# Designing a minibinder for a Dabb family protein

The starting design is a 91-residue helical minibinder whose first helix lies against a Dabb family protein from Verrucomicrobiota. All structures and binding outcomes here are computed, not measured.

Target: MPRVKHIAFFKFKADRTPEQIAGVWRVIEDLPKRIPGILDLTWGVNNSTEGLSQGFTHSFVMLFESVAARDAYLPHPIHQEAVGLVVPHLESVVVCDHEV

Starting design: GHHSSLSARTAARLFGILYYLRIRFANGKASKKEVIKQLEKAAEKYGDDVYELLELVKGPDSREAIIKALRKIQDKFPDAAEELYRAAEAQ

In helix 1, binder R9 forms a salt bridge with target E81, while binder A12, R13, F15, I17, Y19 and Y20 cover a helical stretch from target P77 to P88. From helix 4, binder L84 reaches target L85. Every substitution is made in the binder, and each trial builds on, and is compared with, the best design so far.

## Trial 1: R13T, F15S, Y19S

Problem: Binder R13 touches target P77 and E81, F15 covers target G84, V87 and P88, and Y19 meets target V83 and V87. Is the predicted effect on affinity enhancing, neutral or detrimental?

Solution: Strongly detrimental. No reliable complex emerges. Small polar side chains probably cannot cover the nonpolar patch that both rings occupied.

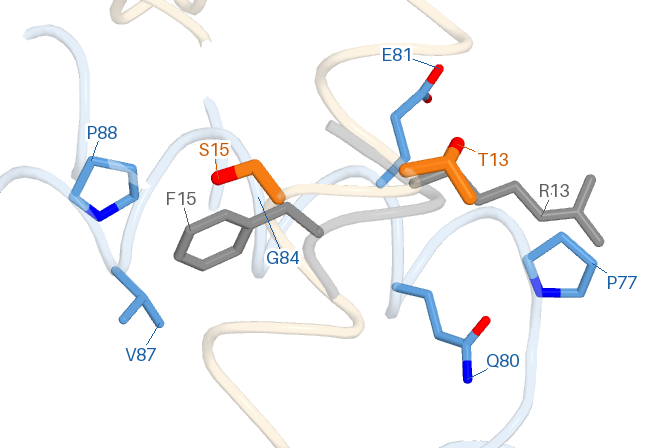
F15S and R13T near target E81, V87 and P88, with old side chains gray, new ones orange and target residues blue. Throughout, dashed lines are the polar contacts of just the one model drawn; the text goes by what most predictions agree on, which may be fewer bonds.

## Trial 2: R9F, I17T, L84F

Problem: Binder R9 pairs with target E81, I17 rests on target Q80, and L84 on target L85. Does predicted affinity stay intact?

Solution: No, it drops sharply. The binder's placement becomes uncertain. Phenylalanine cannot replace arginine's salt bridge, which may contribute.

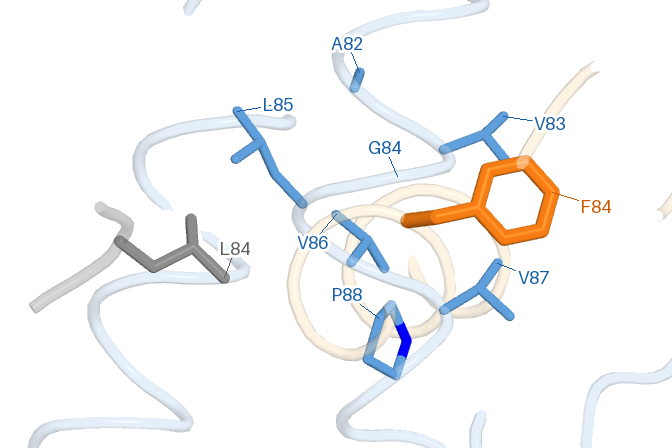
L84F, overlaid on the earlier pose, near target G84 and L85.

## Trial 3: I17L, P78E, Y85F

Problem: Binder I17 touches target Q80, while P78 and Y85 have no steady partners. Say whether these substitutions hurt or help predicted binding.

Solution: They help greatly and are carried forward. Binder F85 settles against target Q20, G23, V24, V27, L85 and H89, and binder E82 gains a hydrogen bond to that histidine. Binder L17 and E78 only brush target Q80 and P88, respectively. Shedding the hydroxyl plausibly suits the ring to this largely nonpolar pocket, though no substitution is tested alone.

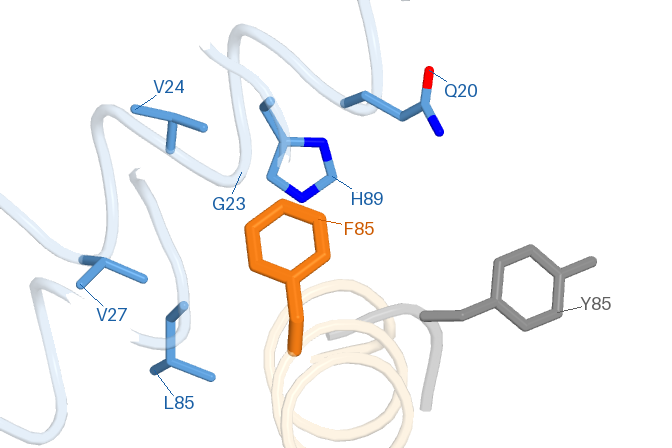
Y85F among target G23, V24, L85 and H89, with the old binder overlaid on the new pose.

## Trial 4: R13N, K45S, L84S, F85M

Problem: Binder R13 now forms a salt bridge with target E81, K45 grazes target P77, L84 contacts target E81 and L85, and F85 fills its pocket. Classify the predicted effect on affinity.

Solution: Highly detrimental. No dependable binding position is found. Giving up a charge pair, a leucine and a ring together probably removes too much support.

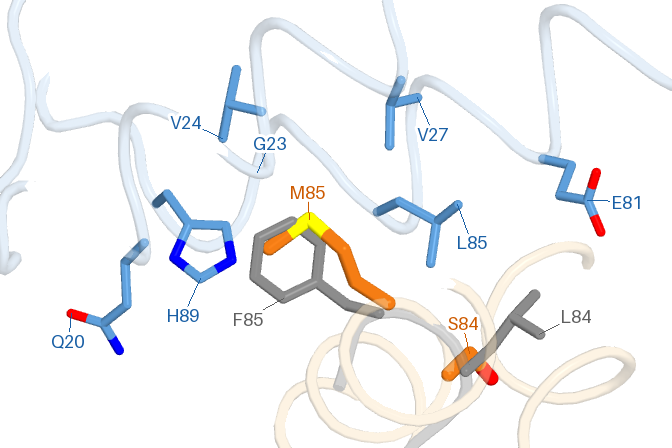
F85M and L84S beside target V24, E81 and L85.

## Trial 5: R9I, F85L

Problem: Binder R9 bridges to target E81 but also lies near positively charged target R34. Binder F85 occupies the pocket. Is predicted affinity preserved?

Solution: No, it falls steeply. Binder I9 hardly reaches target E81, and the new leucine keeps only target G23 and H89. Relieving charge repulsion apparently cannot offset the lost salt bridge and poorer packing.

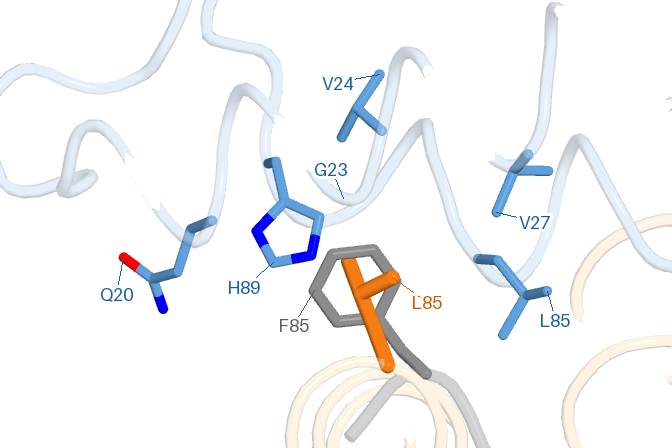
F85L with target G23, V24, V27 and H89.

## Trial 6: R9H, A12G, L84V, E89F

Problem: Binder R9 pairs with target E81, A12 and L84 both contact target E81 and L85, and E89 skims target E19, Q20 and R26. Is binding predicted to gain or suffer?

Solution: It suffers badly. The model cannot place the binder with confidence. Three side chains around target E81 shrink, likely loosening the fit, and glycine may weaken the helix.

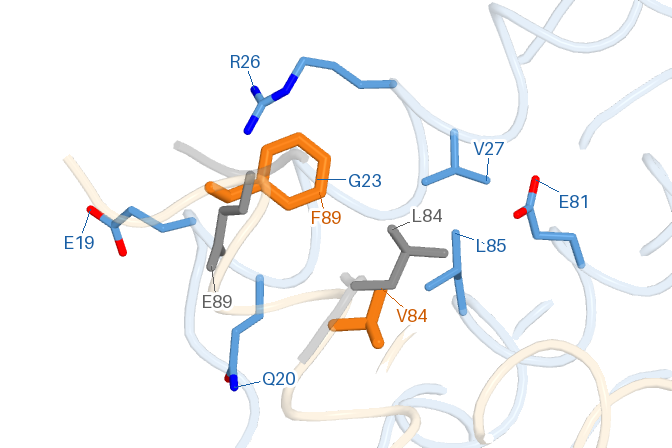
E89F and L84V near target R26, E81 and L85.

## Trial 7: E78D, L84E

Problem: Binder E78 brushes target P88, and L84 lies against target E81 and L85. Is the modelled effect enhancing, neutral or detrimental?

Solution: Severely detrimental. Binder D78 meets target P88, but E84 has no stable partner, and F85 loses target V27 and L85. A carboxylate probably fits poorly between a target glutamate and leucine.

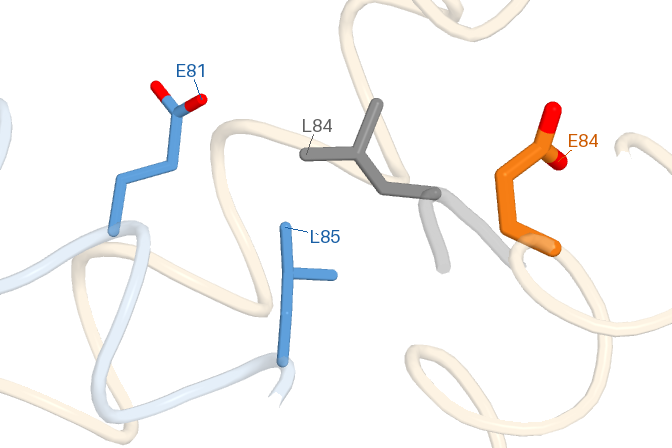
L84E beside target E81 and L85.

## Trial 8: L17D, F85Y

Problem: Binder L17 lightly touches target Q80, and F85 sits in the pocket. Does computed affinity hold up?

Solution: No, it is much lower. Binder D17 gains a backbone hydrogen bond with target Q80, and Y20 gains packing, but Y85 retains only target G23 and V27. This fits a pocket that disfavors the hydroxyl, although the aspartate may share responsibility.

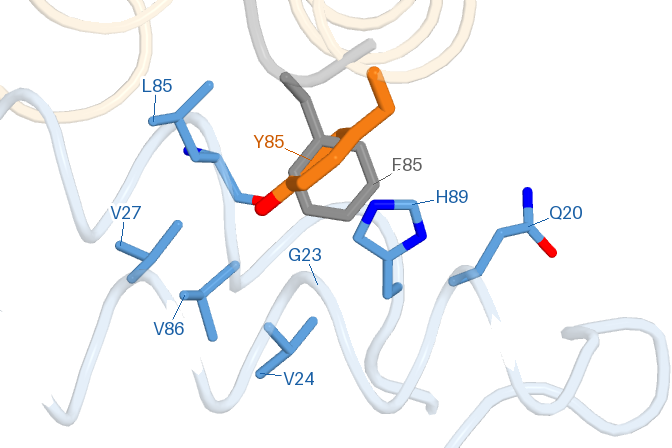
F85Y facing target G23, V27 and H89.

## Trial 9: L17Y, Y19E

Problem: Binder L17 grazes target Q80, and Y19 covers target V83 and V87. Say whether the pair hurts or helps predicted binding.

Solution: It hurts considerably. The predicted arrangement is unreliable. Glutamate is likely a poor substitute for a ring over two valines, and tyrosine's bulk at position 17 could also matter.

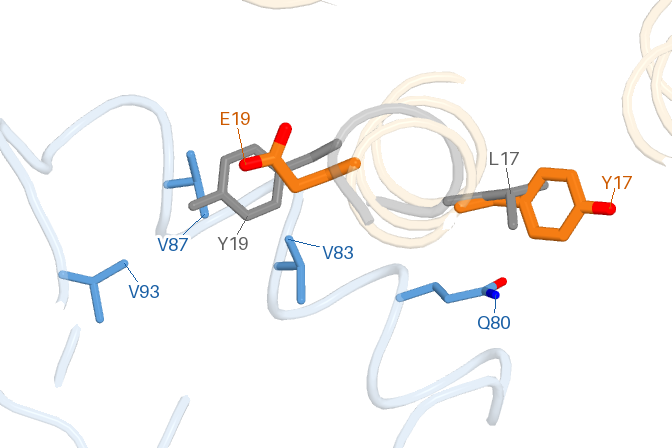
Y19E and L17Y near target Q80, V83 and V87.

## Trial 10: F15Y, A88L

Problem: Binder F15 rests on target G84, V87 and P88, while A88 has no regular contact. Classify the predicted effect on affinity.

Solution: Enhancing, and both substitutions are kept. Binder Y15 preserves the ring's contacts, and L88 just reaches target L85. Extra nonpolar coverage may help, but the contacts change too little to explain the gain clearly.

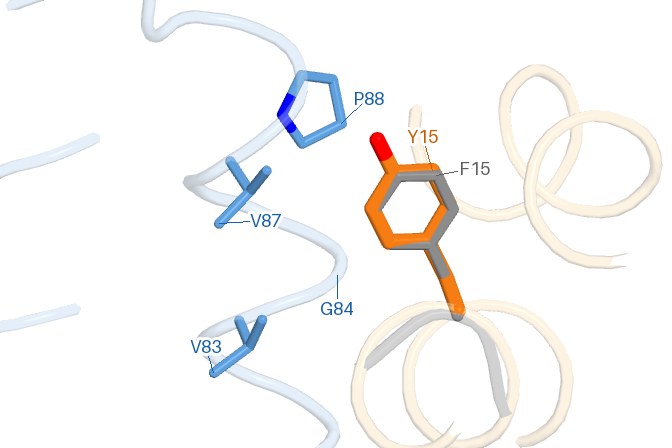
F15Y against target G84, V87 and P88.

## Trial 11: Y20I, A80G, E82L, L84Y

Problem: Binder Y20 now grazes target L74, A80 has no partner, E82 hydrogen-bonds to target H89, and L84 contacts target E81 and L85. Is predicted affinity left intact?

Solution: It actually increases, making this the best design so far. Binder L82 trades the hydrogen bond for packing on target P88, Y84 keeps the leucine's partners, and L88 sits more firmly on target L85. Binder I20 makes only glancing contacts and G80 none. Broader nonpolar packing may outweigh the contacts that binder A12 and R13 give up.

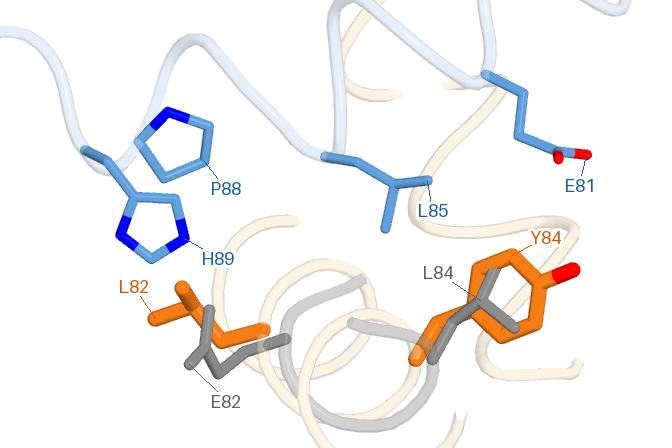
L84Y and E82L with target E81, L85, P88 and H89.

## Trial 12: I36V, E64R

Problem: Neither binder I36 nor E64 steadily touches the target. Do these substitutions hurt or help predicted binding?

Solution: Neither, and they are not kept. Both new side chains remain off the interface, which probably explains the similar result.

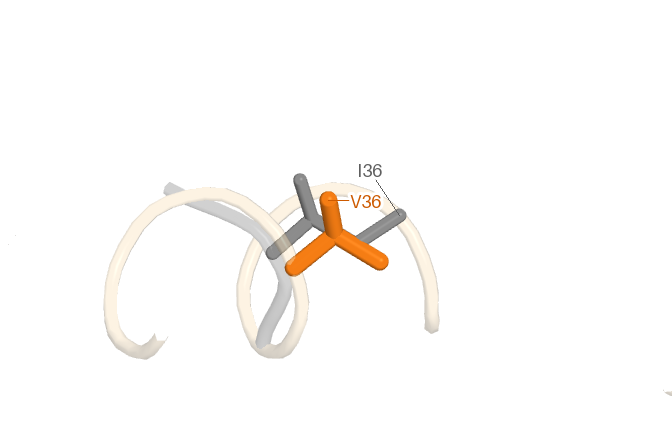
I36V, with no target residue close enough to draw.

## Trial 13: H3V, E52R, A87E

Problem: Binder H3 in a loop, E52 in helix 3 and A87 in helix 4 all lack steady target contacts. Classify the computed effect on affinity.

Solution: About neutral, so the best design so far stands. None gains a partner, suggesting that these charge changes matter little to the interface.

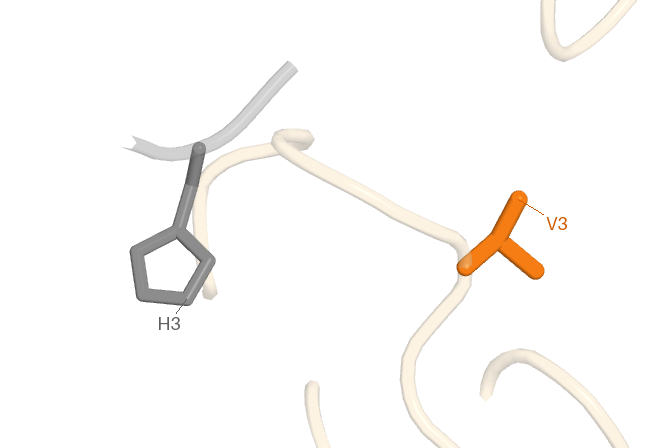
H3V, with the old binder overlaid on the new pose and no target residue nearby.

## Trial 14: Y15L, L82A, F85L, E89F

Problem: Binder Y15 covers target G84, V87 and P88, L82 meets target P88, F85 fills the pocket, and E89 now forms a salt bridge with target R26. Is predicted affinity maintained?

Solution: No, it drops a long way. Binder L15 loses target V87, A82 loses its contact, and the leucine at 85 holds only target L85 and H89. Binder F89 lies on target G23 and R26 without a charge pair. The smaller side chains probably leave too much surface uncovered.

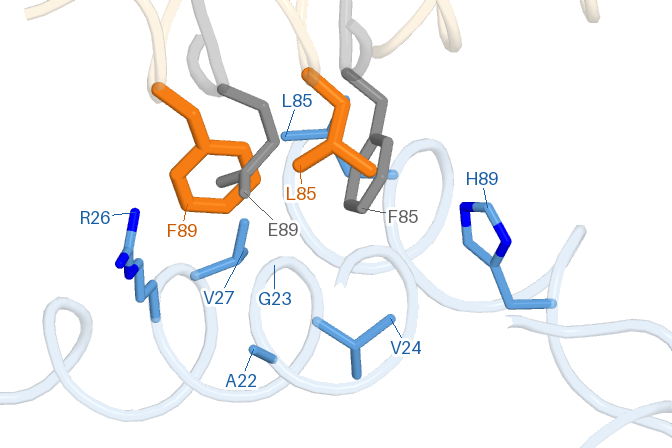
F85L and E89F near target G23, R26, L85 and H89.

## Trial 15: R9F, G16N, F85M

Problem: Binder R9 pairs with target E81, G16 skims target Q80, V83 and G84, and F85 sits in the pocket. Say whether predicted binding is hurt or helped.

Solution: It is badly hurt. No convincing complex forms in the model. The salt bridge and pocket ring are both removed, and asparagine may crowd the close approach that glycine allows.

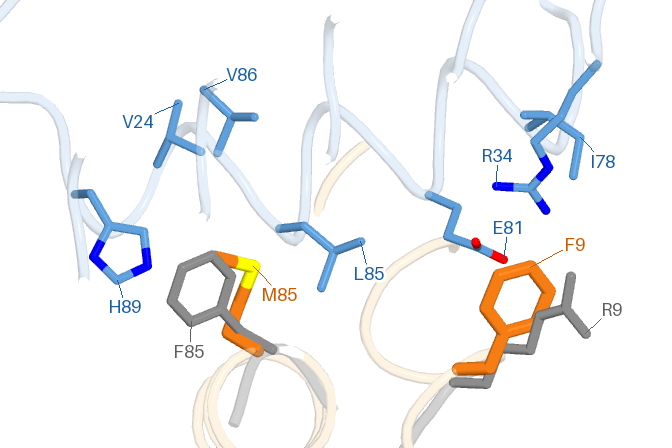
F85M and R9F, overlaid on the earlier pose, near target V24, R34, E81 and L85.

## Trial 16: I23N, K45E, R86D, E89Q

Problem: Binder I23 and R86 have no steady partners, K45 grazes target P77, and E89 bridges to target R26. Is the predicted effect enhancing, neutral or detrimental?

Solution: Roughly neutral, and the substitutions are not retained. Binder Q89 hydrogen-bonds to target R26, apparently an adequate replacement for the salt bridge. The other three make no lasting contact.

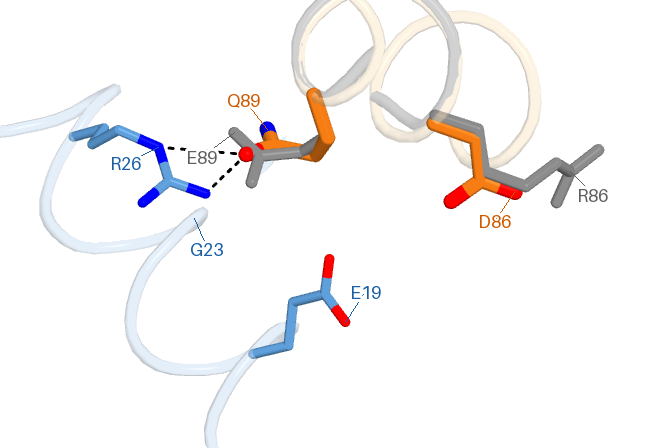
E89Q and R86D with target E19, G23 and R26.

## What this target wants from a binder

The best design overall comes from trial 11 and includes the substitutions from trials 3 and 10. Its interface is confidently modelled, and its predicted binding is far better than the starting design's.

Final design: GHHSSLSARTAARLYGLLYILRIRFANGKASKKEVIKQLEKAAEKYGDDVYELLELVKGPDSREAIIKALRKIQDKFEDGALEYFRALEAQ

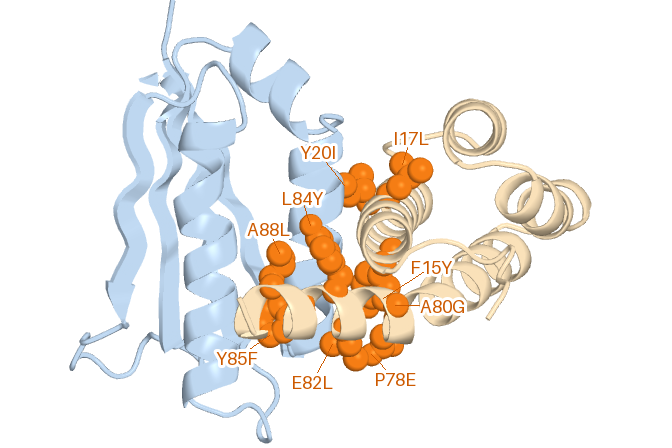
The final complex, with the target pale blue, the binder pale orange and side chains that differ from the start as orange spheres.

The predictions favor phenylalanine at binder position 85, packed among target Q20, G23, V24, L85 and H89. They also favor aromatic rings at binder 15 and 19 over the patch around target V87, and arginines at binder 9 and 13 paired with target E81. Binder A12, Y84 and L88 surround target L85, while binder L17 covers target Q80 and L82 covers target P88. At binder 89, either glutamate or glutamine can engage target R26.

The predictions argue against smaller side chains or tyrosine at binder 85, serine or glutamate at 19 and 84, and loss of either arginine. Changes away from the interface offer little. Because substitutions always come in groups, these preferences for individual positions remain inferences.